# Exploring a minibinder's interface with ribosomal protein eL33

The surface covered by this binder ran from a helix across several neighbouring strands, with exposed hydrophobic side chains lying among lysines and arginines. It belongs to the large ribosomal subunit protein eL33 from Candidatus Altarchaeales.

Target sequence: MKGKIVNYRGGKRTQYSNQMVVSLSESKNKDDAVKLIGSKVEWKTETDKKIAGKVSRAHGNNGCVLARFNRGLPGQSLGTDVEITGKGN

The starting binder had 67 residues and three helices, the first two of which faced the target.

Starting sequence: PSKETLMNAMRAMMEMVMEMMAAGESAIDEIRENIRFLRELLRDNPQYRREIERSIREWMRVLMMLQ

Here is the predicted structure of the unmutated complex.
């Protein structure tokens, strides 16, 4: 399934560049988001290189998730698609 | 969520922390966030209290060992 990168995970004094809030049209509430914990995510650059990660937790009550990536994502990733695959069922 | 869904989520959270530690990353902040999230799940799912509280206790023990 596909999601959109909404924002970096923020803290009061900390920004985690490898953790991103992801919005998905197929995930509408917190219960849907919990089902996705552990699913694989991939973000592709314009040159078709991939940054992989996994869903770590539900984020908020509207079905968004927090994803932890193996590397930090650039600012241009904001508003772009990510692929969510595999074992979140 | 079903009990199976909850148990799968808790397993996936453990696996992610174990992968972080195997890669040499500090997991202390992630474990704290996992405990906070499990407390939210406990409030929302009191019918699974025993399972969720057990998971929280296990994470607290790991956190204390890591200091």
């Amino acid at each position: 399934m596909k999601g959109k990168i909404v924002n970096y995970r923020g803290g009061k004094r900390t920004q985690y560049s490898n953790q991103m809030v992801v919005s998905l049209s197929e995930s509408k509430n917190k219960d849907d988001a919990v089902k996705l914990i552990g699913s694989k995510v991939e973000w592709k650059t314009e040159t078709d290189k991939k940054i992989a990660g996994k869903v770590s937790r539900a984020h908020g009550n509207n079905g968004c998730v927090l994803a932890r990536f193996n590397r930090g994502l650039p600012g241009q990733s904001l508003g772009t698609d990510v692929e969510i695959t595999g074992k979140g069922n | 969520p079903s009990k199976e869904t909850l148990m799968n989520a808790m397993r996936a959270m453990m696996e992610m922390v174990m992968e972080m530690m195997a890669a040499g990353e500090s997991a202390i902040d992630e474990i704290r966030e996992n405990i906070r999230f499990l407390r939210e799940l406990l409030r929302d799912n009191p019918q699974y209290r025993r399972e969720i509280e057990r998971s929280i206790r296990e994470w607290m023990r790991v956190l204390m060992m890591l200091q």

All structures and changes in binding described here came from computer predictions, with nothing measured at the bench. Each variant was made from the best design so far, called the parent.

## M16S and M20L

In the binder's first helix, M16 rested against target K54, S56 and R68, and M20 also lay against R68. Together, M16S and M20L were predicted to compromise affinity severely. The variant could not be placed reliably on the target. Lost hydrophobic packing is a plausible cause, though neither substitution can be blamed individually.

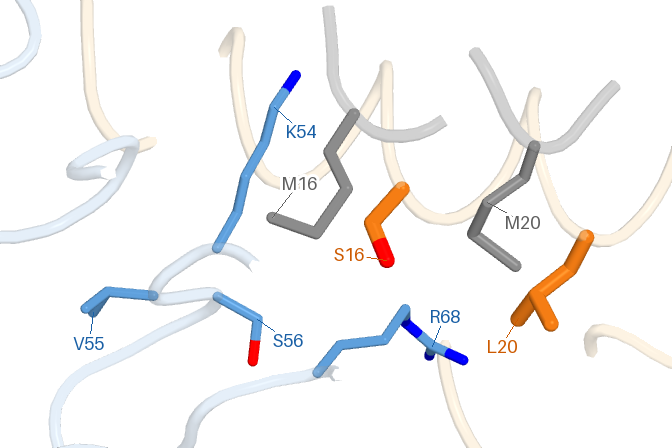
M16S and M20L near target K54, V55, S56 and R68, with old side chains in gray, new ones in orange and target residues in blue. The close-ups each come from a single predicted structure, whose polar contacts are dashed; some don't hold up in repeat predictions, and the text doesn't count them.

## E19K

The binder was altered by E19K, at a glutamate that formed a salt bridge with target K54. Its modelled grip loosened. The new lysine sat close to K54, so the substitution probably turned an attraction into a repulsion between positive charges.

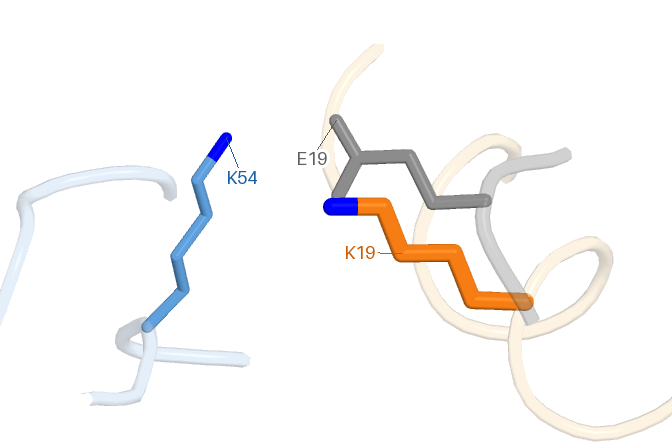
E19K beside target K54.

## A12P

A12P put a proline into the first helix, where alanine had nestled against target I37. Binding was expected to be far weaker than the parent's, and no dependable bound arrangement emerged. Proline lacks the backbone hydrogen-bond donor that a helix relies on, so it may have distorted this part of the binding face.

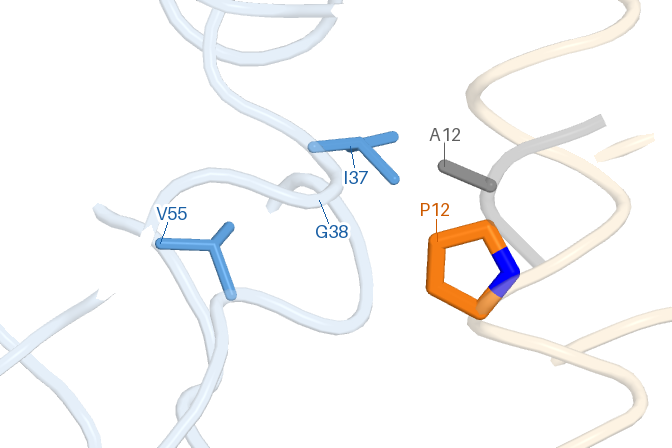
A12P with target I37, G38 and V55.

## E30W and F37V

In the second helix, binder E30 made salt bridges with target R57 and R68, while binder F37 lay across target I37, R57 and A58. The computed result for E30W with F37V was much weaker binding. The variant's position on the target was uncertain. It had lost both a negative charge and the phenylalanine ring, and either loss could have mattered.

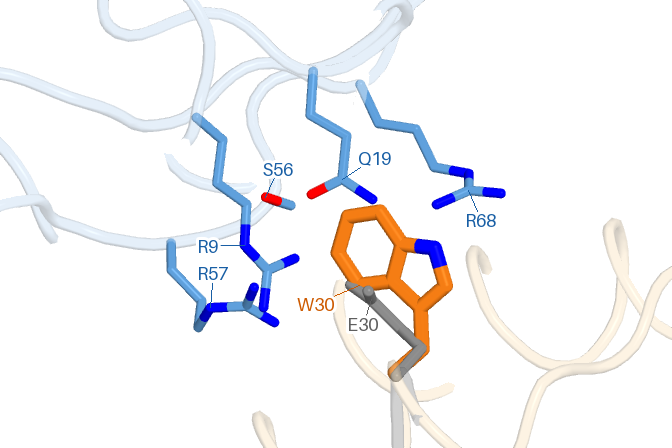
E30W, with the variant overlaid on the parent's pose, among target R9, Q19, S56, R57 and R68.

## E40R

Binder E40 paired with target K30 in a salt bridge. For the E40R variant, predicted binding deteriorated. The arginine found no lasting partner; elsewhere, binder T5 gained contact with target V34 and binder E33 lost its packing against target R57. Reversing the charge opposite a lysine was the likeliest cost.

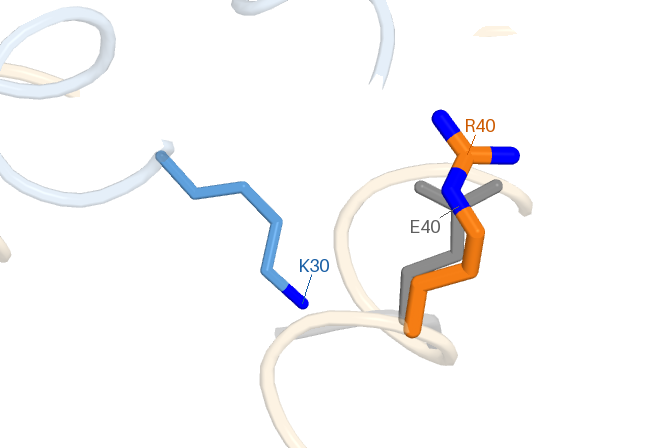
E40R and target K30.

## M16Y

M16Y placed an aromatic ring where methionine had met target K54, S56 and R68. This substitution sharply reduced predicted affinity and left no trustworthy model of the complex. Tyrosine may have been too bulky and rigid to fit between the binder's helix and the target's strands.

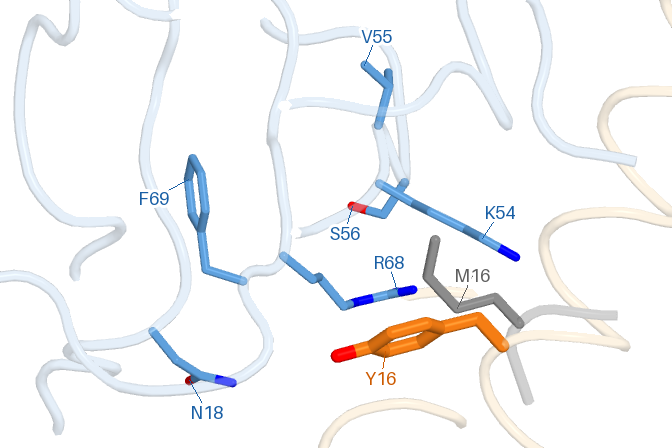
M16Y among target N18, K54, V55, S56, R68 and F69.

## M16I

M16I exchanged the same methionine, with its contacts to target K54, S56 and R68, for a branched side chain. The binder's computed grip tightened, and this variant became the parent. Isoleucine kept K54 and S56 but gave up R68, while binder T5 picked up target V34. Set beside the tyrosine result, this suggested that a compact hydrophobic group suited the site, and that fit counted for more than reach.

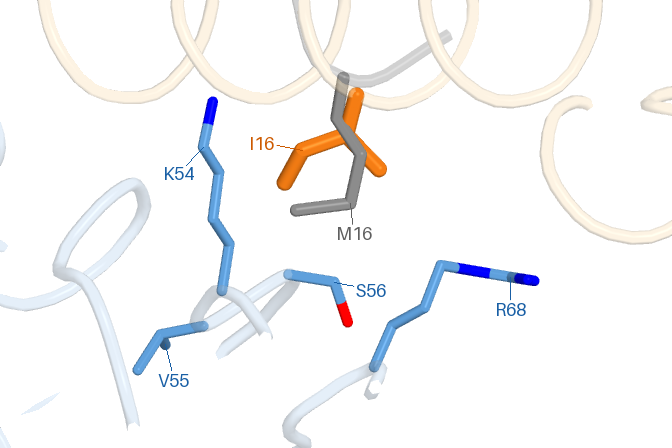
M16I with target K54, V55, S56 and R68.

## I16E

I16E put a charge in place of the isoleucine lying against target K54 and S56. Expected binding fell far below the parent's. The glutamate reached target R68 and even formed a salt bridge, but the packing against K54 and S56 was gone. The ion pair apparently could not repay that loss and the cost of drawing a charged group away from water.

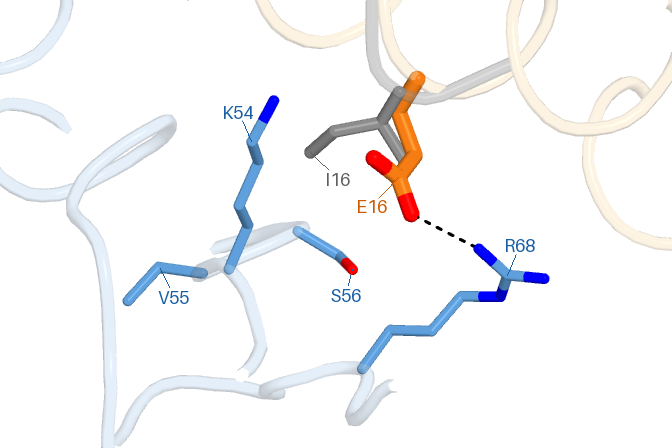
I16E with target K54, V55, S56 and R68.

## A12K

A12K replaced the small alanine next to target I37 with a long, charged side chain. Computed binding was essentially unaltered, and the parent was retained. The lysine touched target I37 and G38, and binder M13 also met I37. Meanwhile, binder T5 lost target V34, and binder E33 lost its salt bridge to target R9. Position 12 seemed to have room for a flexible residue that, unlike proline, sits comfortably in a helix.

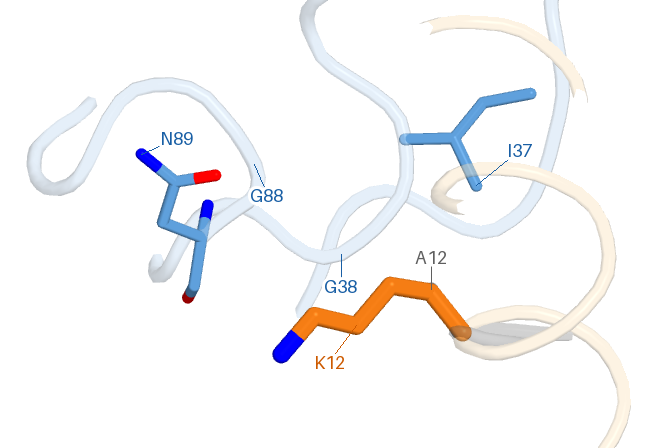
A12K near target I37, G38, G88 and N89.

## F37M and E40D

F37M removed the ring covering target I37, R57 and A58, while E40D shortened the acid paired with target K30. For this variant, modelled binding deteriorated greatly. Aspartate preserved the salt bridge, and methionine still touched I37 and R57, though not A58. The missing ring was a reasonable suspect, but a shorter acid could also have made a poorer ion pair.

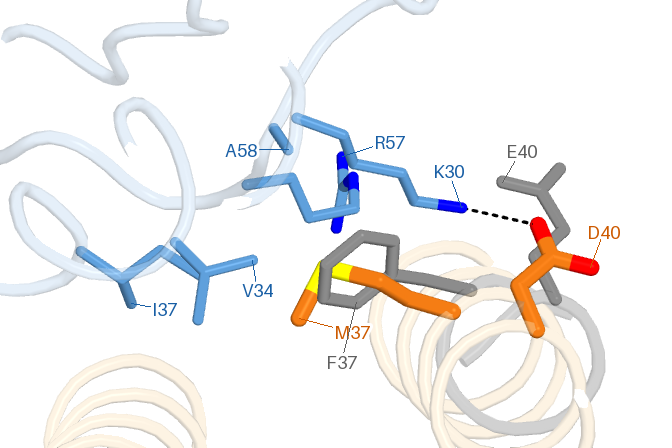
F37M and E40D with target K30, V34, I37, R57 and A58.

## A12V and E33T

Binder A12 touched target I37, and binder E33 formed a salt bridge with target R9 while leaning on R57. The A12V and E33T substitutions together compromised predicted affinity.

Valine contacted target I37 and G38, and threonine stayed against R57 with a hydrogen bond to R9. Binder N8 gained a hydrogen bond to the backbone of target I37, and binder E15 a salt bridge to target K54, but binder R36 now sat near the like-charged R9. A poorer charge balance around R9 may have outweighed the gains, although valine's modest taste for helices could also have contributed.

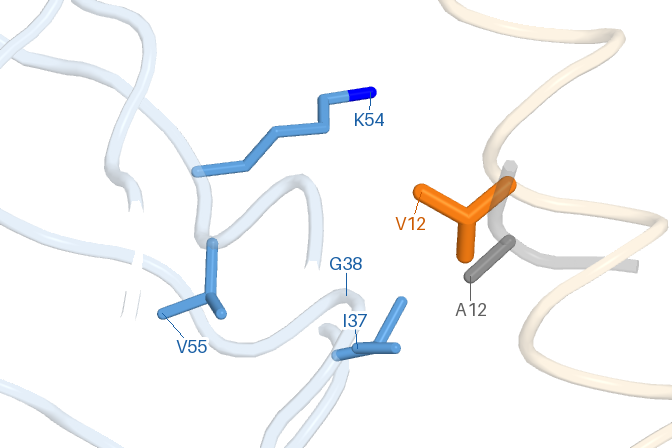
A12V near target I37, G38, K54 and V55.

## P1M

The binder's first residue, a proline resting on target D31, was altered by P1M. The predicted grip strengthened, and the substitution was carried forward alongside M16I. Methionine settled against target V34, plausibly extending the hydrophobic contact along the target's helix. The partners of target R9 shifted too: binder D29 gained a salt bridge to it, binder E30 lost one, and binder E33 packed against it.

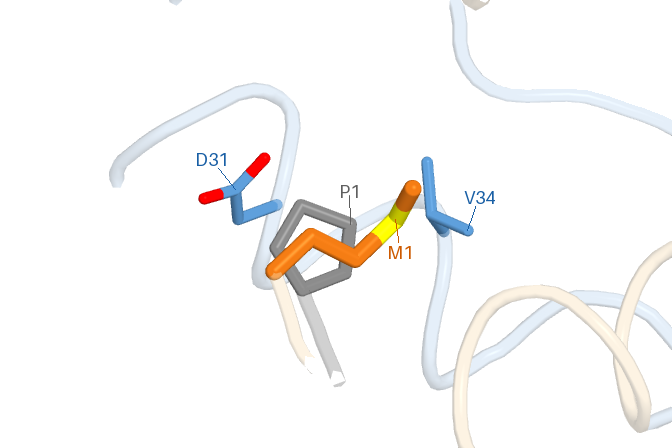
P1M beside target D31 and V34.

## E4K

E4K reversed the charge of a first-helix residue that had no consistent contact with the target. Binding was expected to be on par with the parent's, so the parent stayed. The lysine found no stable partner either, which fitted a position outside the interface.

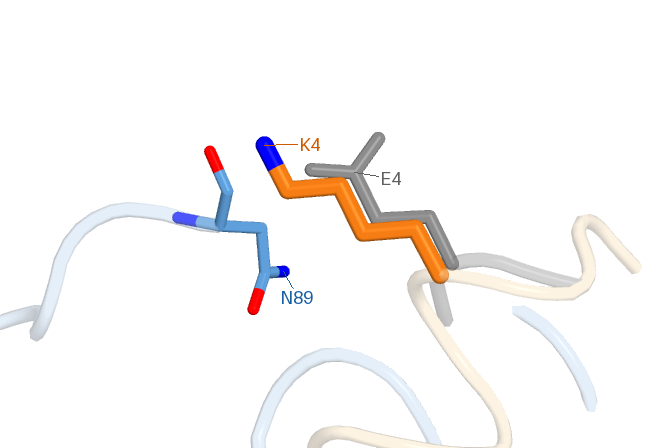
E4K and target N89.

## F37L

F37L swapped the ring lying on target I37, R57 and A58 for a smaller aliphatic group. The calculation gave far weaker binding, with no convincing placement of the binder. This time position 37 had changed alone, and hydrophobicity by itself appeared insufficient. A need for phenylalanine's broad, flat face would also fit the earlier variants containing valine or methionine here.

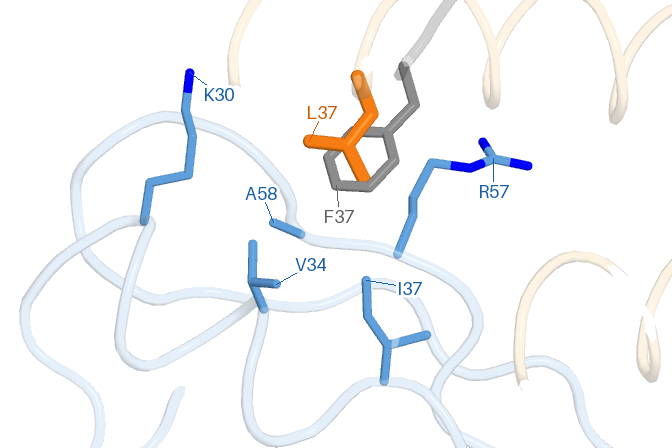
F37L among target K30, V34, I37, R57 and A58.

## E4K and W59H

E4K returned together with W59H in the third helix; neither original residue had steady contact with the target. For this variant, predicted binding improved, and both substitutions joined the parent. Neither new side chain engaged the target consistently, so the contacts did not explain the gain. E4K alone had made little difference, which pointed to W59H or to the combination.

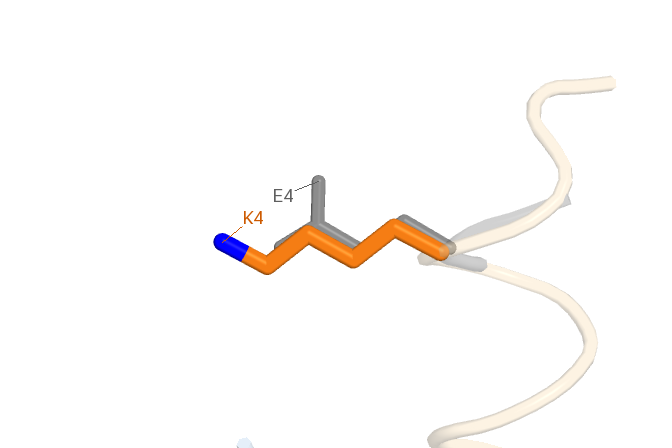
E4K, with no target residue near enough to be drawn.

## E25D and L41M

In the parent, loop residue E25 only grazed target R68, and L41 in the second helix brushed target K30 and V34. The E25D and L41M substitutions lowered computed affinity. Aspartate made no persistent contact, and methionine kept just a light touch on V34. These marginal contacts may have been useful, but the two effects could not be separated.

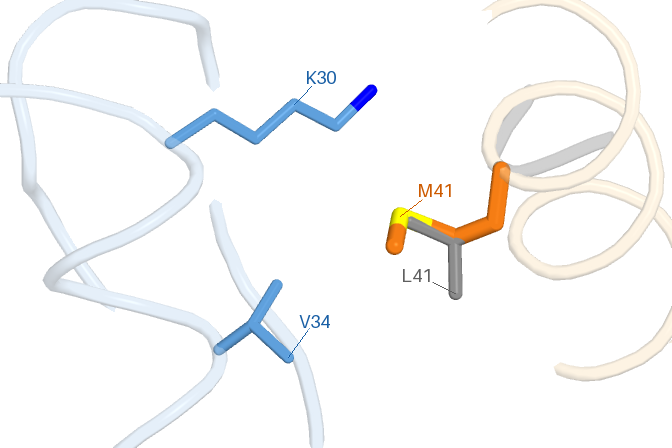
L41M near target K30 and V34.

## E30S

The binder was altered by E30S, removing the glutamate that bridged target R57 and R68. Its modelled grip loosened dramatically. Serine instead made a hydrogen bond to target R9.

The changes spread across the interface. Binder E25 and D29 gained hydrogen bonds to target N18 and Y16, respectively, and binder E33 formed a salt bridge with R57. Binder T5, D29 and N34 lost their respective links to target V34, R9 and R57. E30 had probably anchored this polar network, a reading consistent with the variant containing E30W.

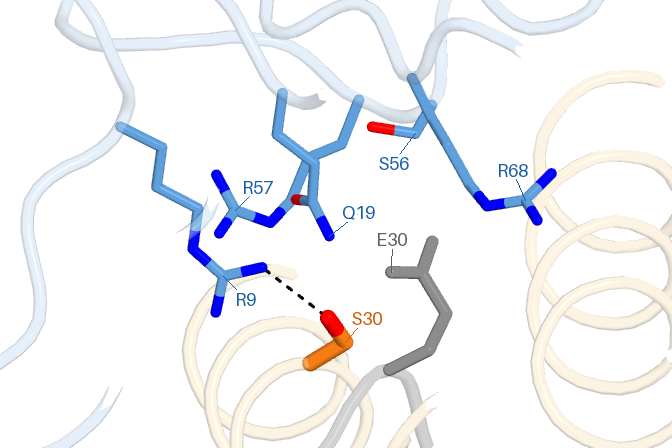
E30S among target R9, Q19, S56, R57 and R68.

## The final design

The best design combined P1M, E4K, M16I and W59H. It was predicted to bind far better than the starting design, and its interface was modelled with confidence.

Final sequence: MSKKTLMNAMRAMMEIVMEMMAAGESAIDEIRENIRFLRELLRDNPQYRREIERSIREHMRVLMMLQ

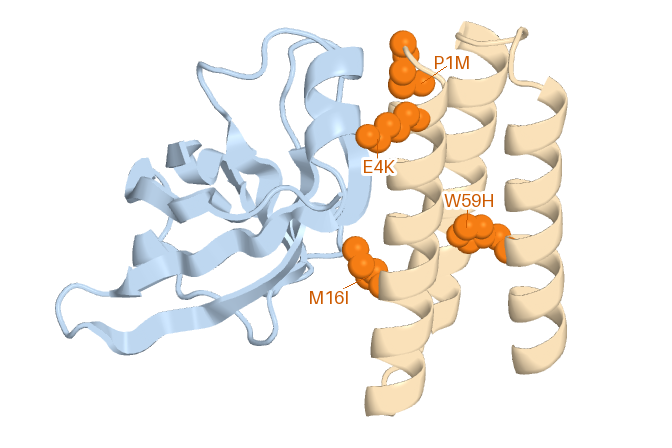
The final complex, with the target in pale blue, the binder in pale orange and side chains that differ from the start as orange spheres.

## What this target wants from a binder

The predictions favored closely fitted hydrophobic side chains at two binder positions. At 37, that meant phenylalanine across target I37, R57 and A58. At 16, it meant isoleucine against target K54 and S56, with methionine a workable second choice. Binder A9 and A12 also met target I37, while T5 and a methionine at position 1 extended the contact to target V34.

Around this center, the predictions favored acids facing the target's positive charges. The clearest case was binder E30 with target R57 and R68, followed by binder E19 with target K54 and binder E40 with target K30. Binder D29 and E33 paired with target R9, binder D44 with target K30, and binder N34 hydrogen-bonded to target R57, though none of these was tested alone.

The changes to avoid, on this computed evidence, were reversing the charge at binder position 19 or 40, removing the acid at 30, trading the ring at 37 for an aliphatic group, and putting proline at 12, where lysine was tolerated. Tyrosine and glutamate were both strongly disfavored at 16: even on a surface this rich in positive charge, a new salt bridge was a poor predicted trade for a good hydrophobic fit.